Mutating a nanobody against glycine cleavage system H protein

The target is glycine cleavage system H protein from Clostridium botulinum.

Target sequence: MKVLNNLLYTGDHEWVRVEDNKAYIGISDCAQRMLSDIVFVELPEVDDEIAKGETFATIESVKAASDSYMPVSGTIVEINEELEDNPAALNEDPYGSWIAAIEMSDKSELEELIKPEVYEKICEELDKEA

Starting nanobody, numbered sequentially along the chain: QVQLVESGGGVVQPGRSLRLSCAASGFTFSVNNMGWYRQAPGKQRELVARILPGDTTINYADSVKGRFTISRDNSKNTMYLQMNSLKPEDTAVYYCAASIFMIRVDQVDHWGQGTQVTVSS

Here is the predicted structure of the unmutated complex.
Amino acid sequence: MKVLNNLLYTGDHEWVRVEDNKAYIGISDCAQRMLSDIVFVELPEVDDEIAKGETFATIESVKAASDSYMPVSGTIVEINEELEDNPAALNEDPYGSWIAAIEMSDKSELEELIKPEVYEKICEELDKEA
Amino acid sequence: QVQLVESGGGVVQPGRSLRLSCAASGFTFSVNNMGWYRQAPGKQRELVARILPGDTTINYADSVKGRFTISRDNSKNTMYLQMNSLKPEDTAVYYCAASIFMIRVDQVDHWGQGTQVTVSS
């Protein structure tokens, strides 16, 4: 189970890569393992304004459908349309397969996100139960 | 065996307070999303509040914001819901829930048995 040190994470297993006021958002390696084979991704629309904690995408796997939640408030400025044709990219390369990019509206919300070391421990405990 | 056991429900007058507890066992409490749901007669079960691992994010239904507070104590494997300024429309069975992924009812991994809260004059 892989956790990158240059990202921030949520308890819903999203990752966030921050670039100034812009952030890229995806699901972690831990999340894709728990979901199993991903077969469909419902993407947001560019220009959607979404608050922290609201659904911005839905991921369907052979096991379940799961909402992905906005880790910080912002406006969708890019979507990864490749995921419409190749949702399995989330299984194969979760950290390279961002779902959306946003312009953050409240950067102070980043302080609420989980640091990599803490997130790695959460994933290790979940893996022991699986 | 996973168990979630709610307590603290009862009958109270409008404007009063109740504190619900959910005692959890059979899984690693601290790494799961925890939440309170409620179901009024004839209504669908709805999310009231949820708290993510590490207590990094807390979400409330609009109808309870400012009146209810969710918290948890990982050392006791217990989640709480402090319900202040109760209204008759808060009358429902309140359920404890645990899941790796949460908000939608169909994504909840574990449910408690429920505790009744009745707010009436």

Every structure and binding outcome described here is a computational prediction, not a measurement.

1. Would you expect M102->L and Q107->L, both in CDR3, to loosen the starting binder's hold on the target? Result: Yes, the predicted hold loosens. Binder M102 only grazes target D12 and Y69, while binder Q107 hydrogen bonds to the backbone of target A65. A leucine side chain cannot make that bond, but the mutant has no reliable placement, so the cause is uncertain. The starting design remains the reference, the best so far and the basis of the next round.

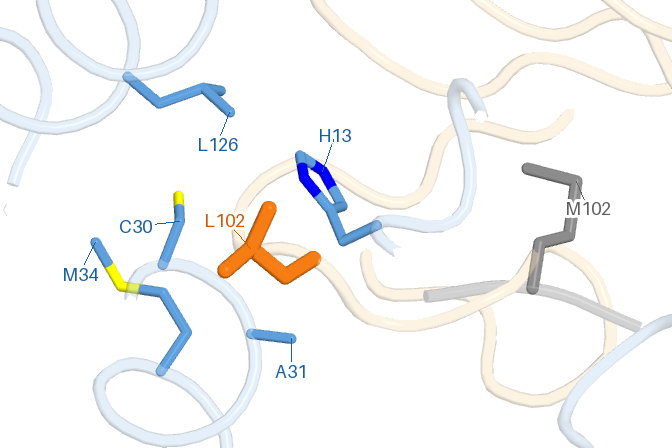
M102->L near target H13, M34 and L126, with the old binder overlaid on the new pose, the old side chain gray, the new one orange and target residues blue. Throughout, dashed lines are the polar contacts of just the one model drawn; the discussion ignores those that don't recur across predictions.

2. How would you describe the impact of V31->M in CDR1 and F101->M in CDR3? Result: Negative, by prediction. Binder V31 rests against target helix residues I122, E125 and L126, and binder F101 nestles among target H13, A31, M34, L35 and S66. Flexible methionines may fill these largely nonpolar sites less well, though their contacts are unresolved. The reference stays.

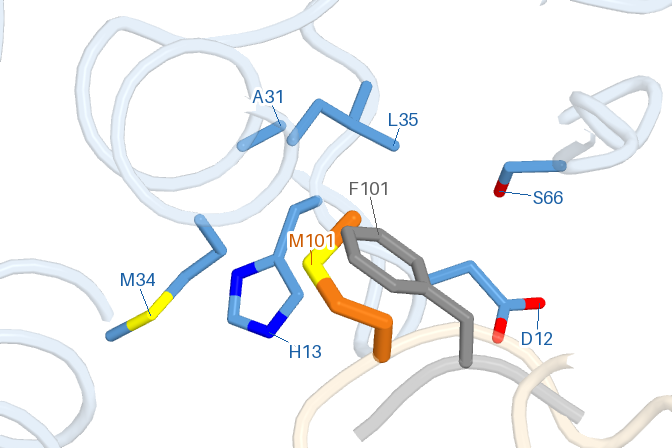
F101->M beside target H13, A31, M34 and L35.

3. What's the binding outcome of N59->A in CDR2 and Q107->N in CDR3? Result: A predicted reduction. Binder N59 only brushes target G53. Alanine removes its amide, and the shorter asparagine at 107 may not reach the backbone of target A65. No dependable pose emerges to check either idea, and neither mutation is kept.

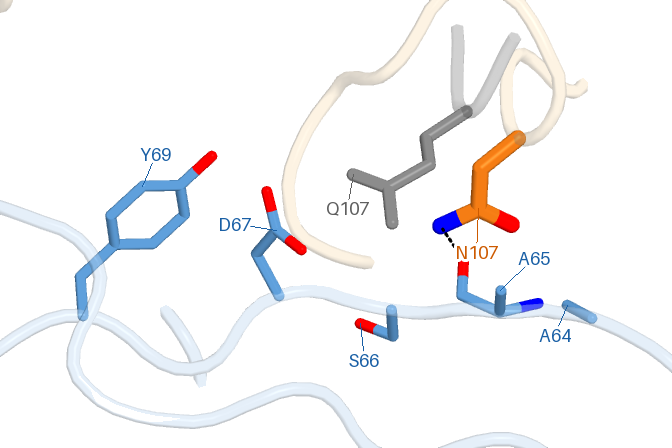
Q107->N near target A64, A65 and S66.

4. Would F101->I, R104->S and Q107->N, all in CDR3, disrupt binding? Result: No, predicted binding looks about the same. The binder gives up its aromatic ring at 101 and the salt bridge from R104 to target D67, and shortens the side chain that reaches target A65. With the new pose uncertain, contacts do not explain this tolerance. The reference is unchanged.

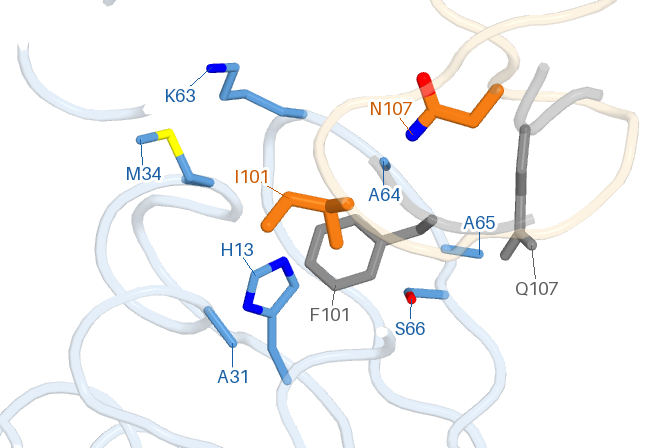
F101->I and Q107->N with target H13, M34, A64 and A65.

5. Can I order the CDR2 mutations R50->K, L52->E and T56->K without worrying about losing binding? Result: No, binding is predicted to drop. Binder R50 forms a salt bridge with target D12, binder L52 lies against target G11 and D12, and binder T56 meets target E112. A glutamate beside D12 could be repelled, although the mutant cannot be placed with confidence. All three are dropped.

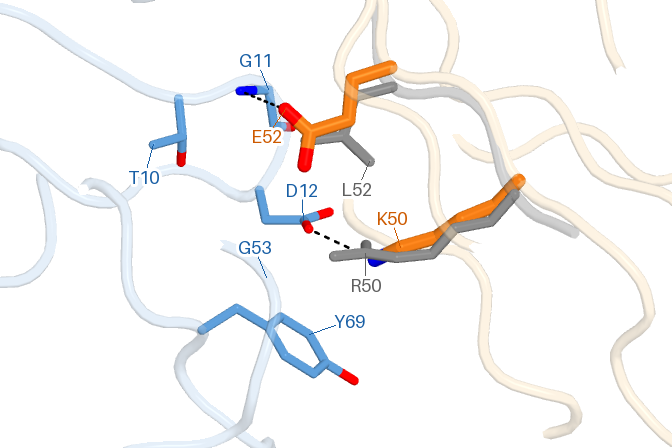
L52->E and R50->K near target G11, D12 and Y69.

6. Would you expect M102->P and R104->S in CDR3 to loosen the hold? Result: No, the modelled hold is essentially unchanged. Proline restricts the backbone at a position with little target contact, and serine again removes the salt bridge to target D67. That bridge may be dispensable, though the new arrangement is unclear. The reference stands.

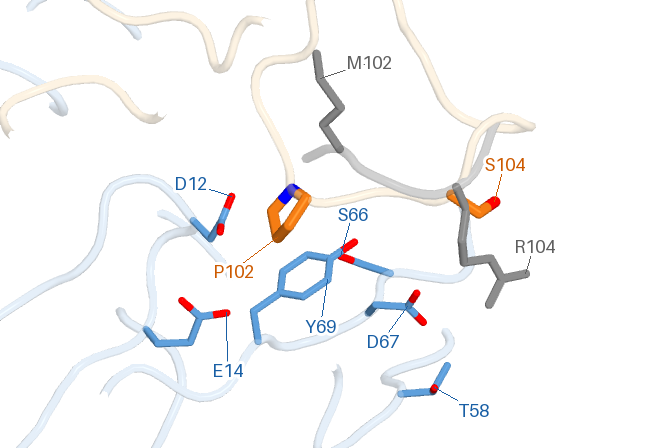
M102->P and R104->S beside target D12, D67 and Y69.

7. How would you describe the impact of P53->N in CDR2 and Q107->L in CDR3? Result: Negative, according to the prediction. Binder P53 sits against target G11, and replacing it frees the loop's backbone, while leucine at 107 forfeits the side-chain hydrogen bond to target A65. Without a trustworthy pose, neither can be singled out. Both are set aside.

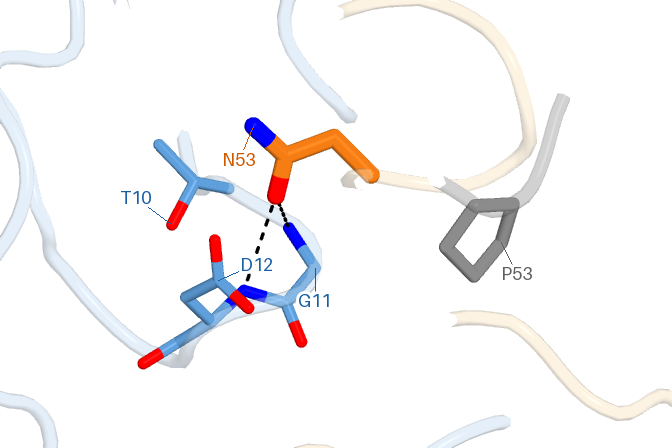
P53->N near target T10, G11 and D12, with the old binder overlaid on the new pose.

8. What's the binding outcome of V31->Y, L52->Y and F101->I, one in each CDR? Result: A computed reduction. Bulky tyrosines replace smaller side chains that face the target's I122 to L126 stretch and its G11 and D12 loop. Isoleucine takes away the ring beside target H13 and M34. Crowding or lost packing is plausible, but the new contacts are unknown. The reference stays.

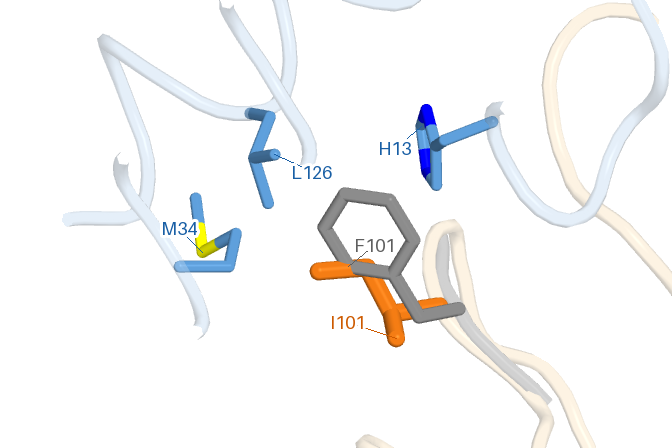
F101->I near target H13, M34 and L126, with the old binder overlaid on the new pose.

9. Would V31->F and N33->T in CDR1, with I103->Y in CDR3, disrupt binding? Result: Yes, predicted binding suffers. Phenylalanine may be too large for the valine's place on the target helix, and threonine may miss the hydrogen bond from binder N33 to target D12. Binder I103 only skims target Y69. The mutant finds no convincing position and is not kept.

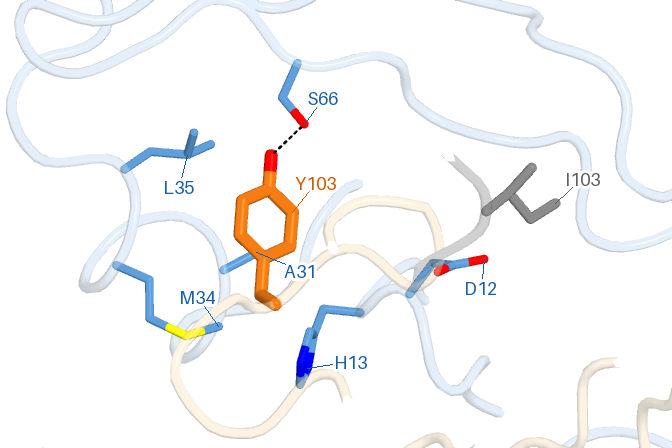
I103->Y near target H13, M34 and S66, with the old binder overlaid on the new pose.

10. Can I order T28->N, T56->N and R104->Q, one in each CDR, without losing binding? Result: Yes, predicted binding holds about steady. In the reference, binder T28 hydrogen bonds to target E129 and binder T56 touches target E112. Asparagine keeps both positions polar, though the new contacts are uncertain. Once more, a design without the salt bridge to target D67 keeps pace. The reference is retained.

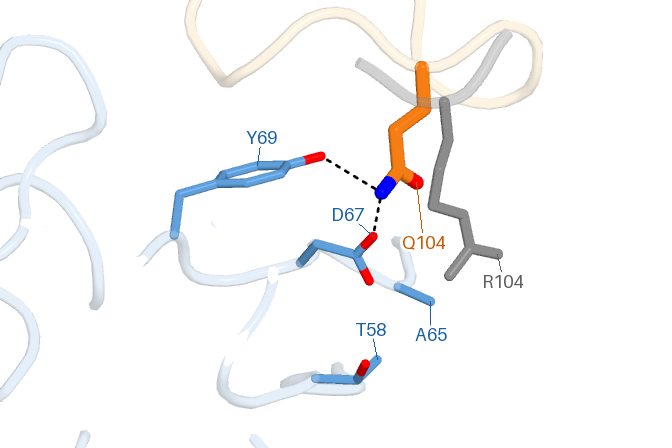
R104->Q beside target A65, D67 and Y69.

11. Would you expect N32->Y in CDR1, with R104->S and D106->E in CDR3, to loosen the hold? Result: No, the predicted hold tightens. Binder N32 hardly reaches target E129, whereas the longer tyrosine hydrogen bonds to it. Binder S104 leaves target D67 and has no lasting contact, and position 106 has none before or after. The new bond is a possible cause, but no mutation is isolated. This design becomes the reference.

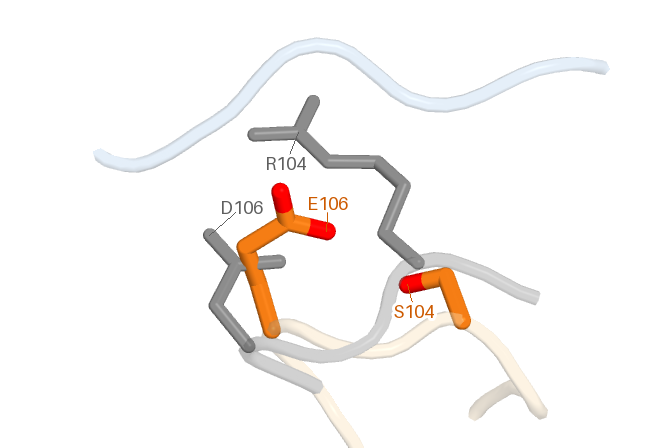
R104->S and D106->E, with the old binder overlaid on the new pose and no target residue close enough to draw.

12. How would you describe the impact of V31->R, T56->Y and M102->T, one in each CDR? Result: Strongly negative, by prediction. In the new reference, binder V31 lies on target I122 and E125, binder T56 hydrogen bonds to target E112, and binder M102 touches target S66. Arginine and tyrosine may be too large for their sites, despite the acidic neighbour available to arginine. No reliable structure confirms this, and the reference stays.

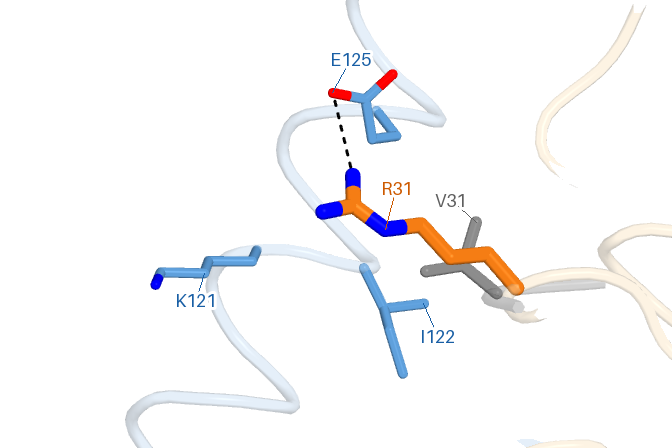
V31->R near target K121, I122 and E125.

13. What's the binding outcome of Y32->N in CDR1, with I100->V and E106->S in CDR3? Result: No meaningful predicted shift. Binder position 32 loses its hydrogen bond to target E129. Binder I100 has a backbone hydrogen bond to target H13 and touches target E125, L126 and E129, whereas valine leans on target M34. Position 106 stays unengaged. New hydrogen bonds from binder N33 to target D12 and from binder T56 to the backbone of target E112 may compensate, so the tyrosine does not look essential. The reference is unchanged.

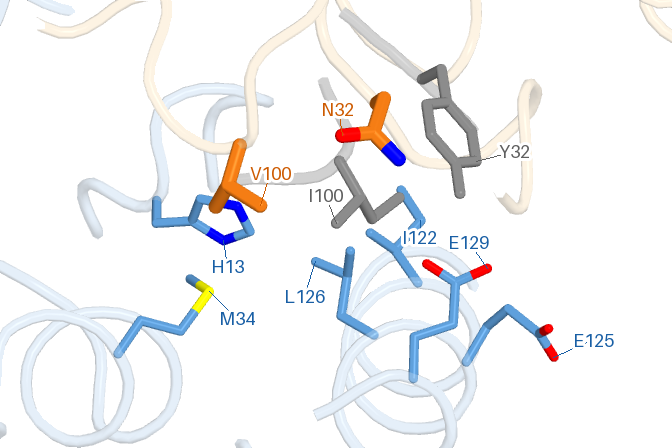
I100->V and Y32->N with target H13, M34, L126 and E129.

14. Would G54->R and T57->K in CDR2, with I100->V in CDR3, disrupt binding? Result: Yes, predicted binding is badly disrupted. Binder G54 lightly touches target E112 and I114, and binder T57 grazes target K52. Since round 13 tolerates I100->V, suspicion falls on the CDR2 pair: arginine may not fit where glycine does, and lysine may be repelled by target K52. The pose is too uncertain to tell, and nothing is kept.

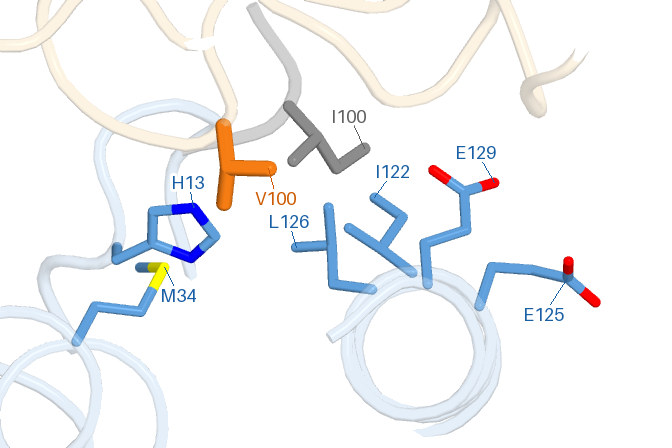
I100->V near target H13, M34 and L126.

15. Can I order P53->N in CDR2 and Q107->L in CDR3 on the current reference without losing binding? Result: Yes, binding is predicted to improve. Binder N53 gives up the proline's contact with target G11 and just brushes target I122. Binder Q107 has no stable contact in this reference, whereas leucine settles against target A64. Binder E106 also meets A64, and binder M102 reaches target H13. The same pair does worse in round 7, perhaps because Q107 there has a hydrogen bond to lose. Both mutations join the reference.

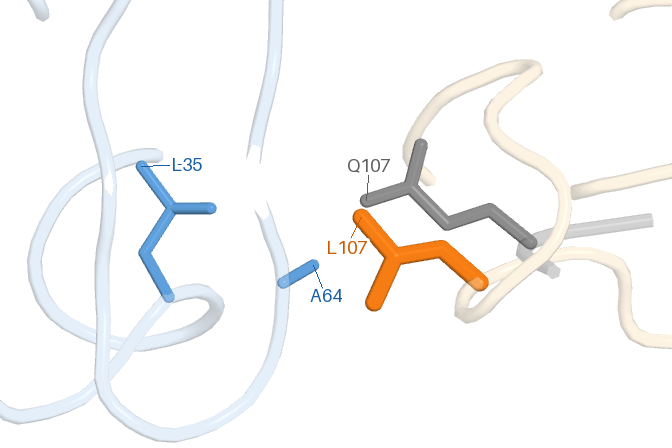
Q107->L beside target L35 and A64.

16. Would you expect V31->N in CDR1, with I100->V and L107->F in CDR3, to loosen the hold? Result: Yes, the predicted hold loosens greatly. Binder N31 keeps little of the valine's contact with target E125, and binder V100 retains target L126 but loses E129. Binder F101 and M102 also lose target L126 and H13, respectively. Binder F107 adds target L35 to its contact with A64, and CDR2 gains contacts, but the thinner packing along the target helix may outweigh these. The reference stays.

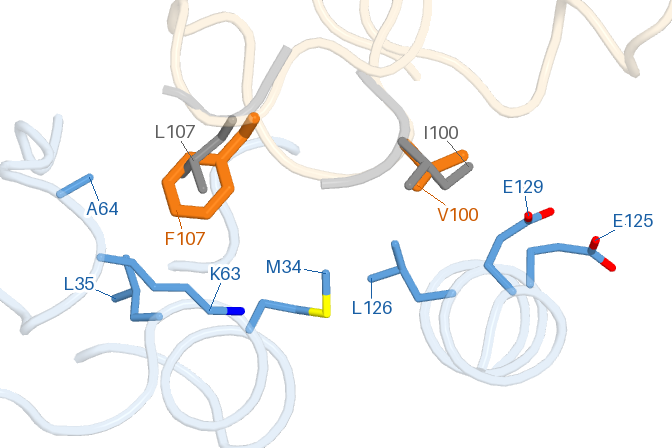
L107->F and I100->V with target L35, A64, L126 and E129.

17. How would you describe the impact of V31->K, R50->L and L107->M, one in each CDR? Result: Strongly negative, as computed. Binder R50 pairs with target D12 and rests on target Y69, and leucine cannot replace its charge. Lysine and methionine put long, flexible chains where branched ones meet target E125 and A64. The lost salt bridge is a plausible cause, but no credible pose is found. All three are dropped.

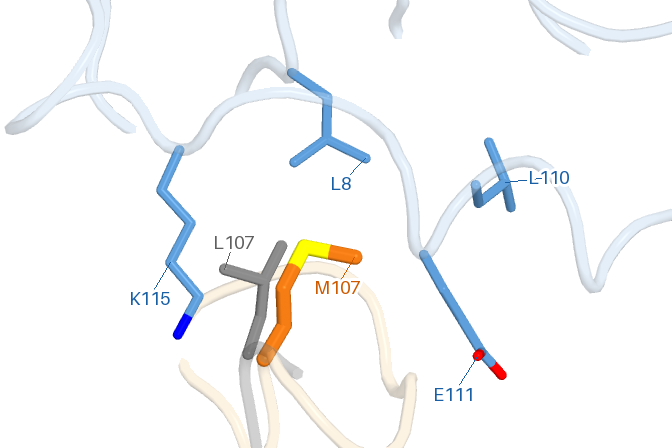
L107->M near target L8, L110, E111 and K115, with the old binder overlaid on the new pose.

18. What's the binding outcome of S99->G, I100->A and I103->S, all in CDR3? Result: A large predicted improvement. The binder shifts on the target. Where I100 touches target L126 and E129, alanine sits against target M34 and L126 and makes a backbone hydrogen bond to target H13. Binder I103 has no stable contact, but serine hydrogen bonds to target S66 and rests on target Y69. Position 99 stays unengaged. Binder F101 loses its backbone bond to target H13 and its contact with target L126, while binder T28 regains hydrogen bonds to target E129 and binder V31 regains target I122. The three smaller residues may together let the loop seat more closely. This design becomes the reference.

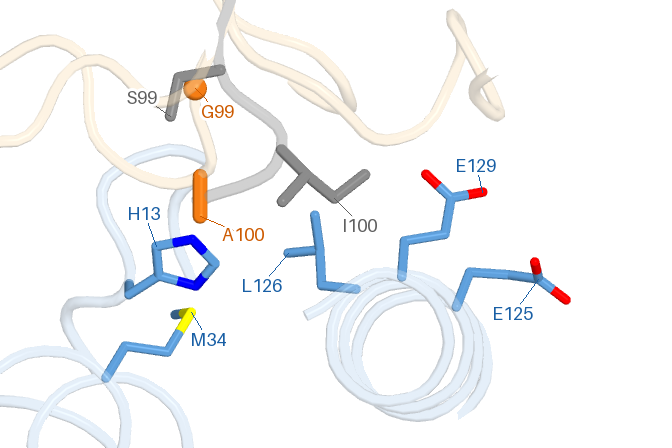
I100->A and S99->G near target H13, M34 and L126.

The best design overall comes from round 18 and is predicted to bind far better than the start, with a confidently modelled interface. It carries N32->Y, P53->N, S99->G, I100->A, I103->S, R104->S, D106->E and Q107->L.

Final sequence: QVQLVESGGGVVQPGRSLRLSCAASGFTFSVYNMGWYRQAPGKQRELVARILNGDTTINYADSVKGRFTISRDNSKNTMYLQMNSLKPEDTAVYYCAAGAFMSSVELVDHWGQGTQVTVSS

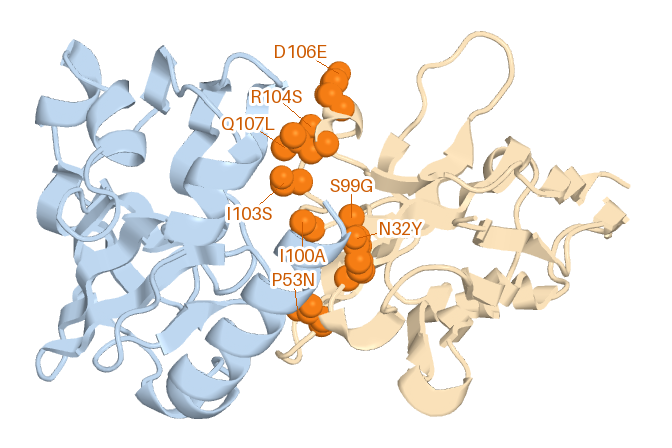
The whole final complex, with the target pale blue, the binder pale orange and side chains that differ from the start as orange spheres.

What does this target want from a binder? The predictions favor a nonpolar centre in CDR3: aromatic F101 against target H13, A31, M34 and L35, small A100 against target M34 and L126, and L107 against target L35 and A64. Small polar residues suit the stretch between them, with binder S103 bonding to target S66 and binder S104 to the backbone of target A65. A salt bridge to target D67 appears unnecessary.

In CDR1, they favor compact V31 on target I122, E125 and L126, with the hydroxyl-bearing T28 and Y32 bonding to target E129. In CDR2, they favor positively charged R50 opposite target D12, nonpolar L52 over target G11 and D12, and short polar T56 and T57 bonding to target E112 and K52, respectively.

The predictions discourage larger or polar replacements for binder V31, since every design carrying one does worse. They also discourage replacing R50 or adding bulky or charged side chains elsewhere in CDR2. These preferences are inferred from mutations made in groups, and the same mutations can lower predicted binding in one background and raise it in another.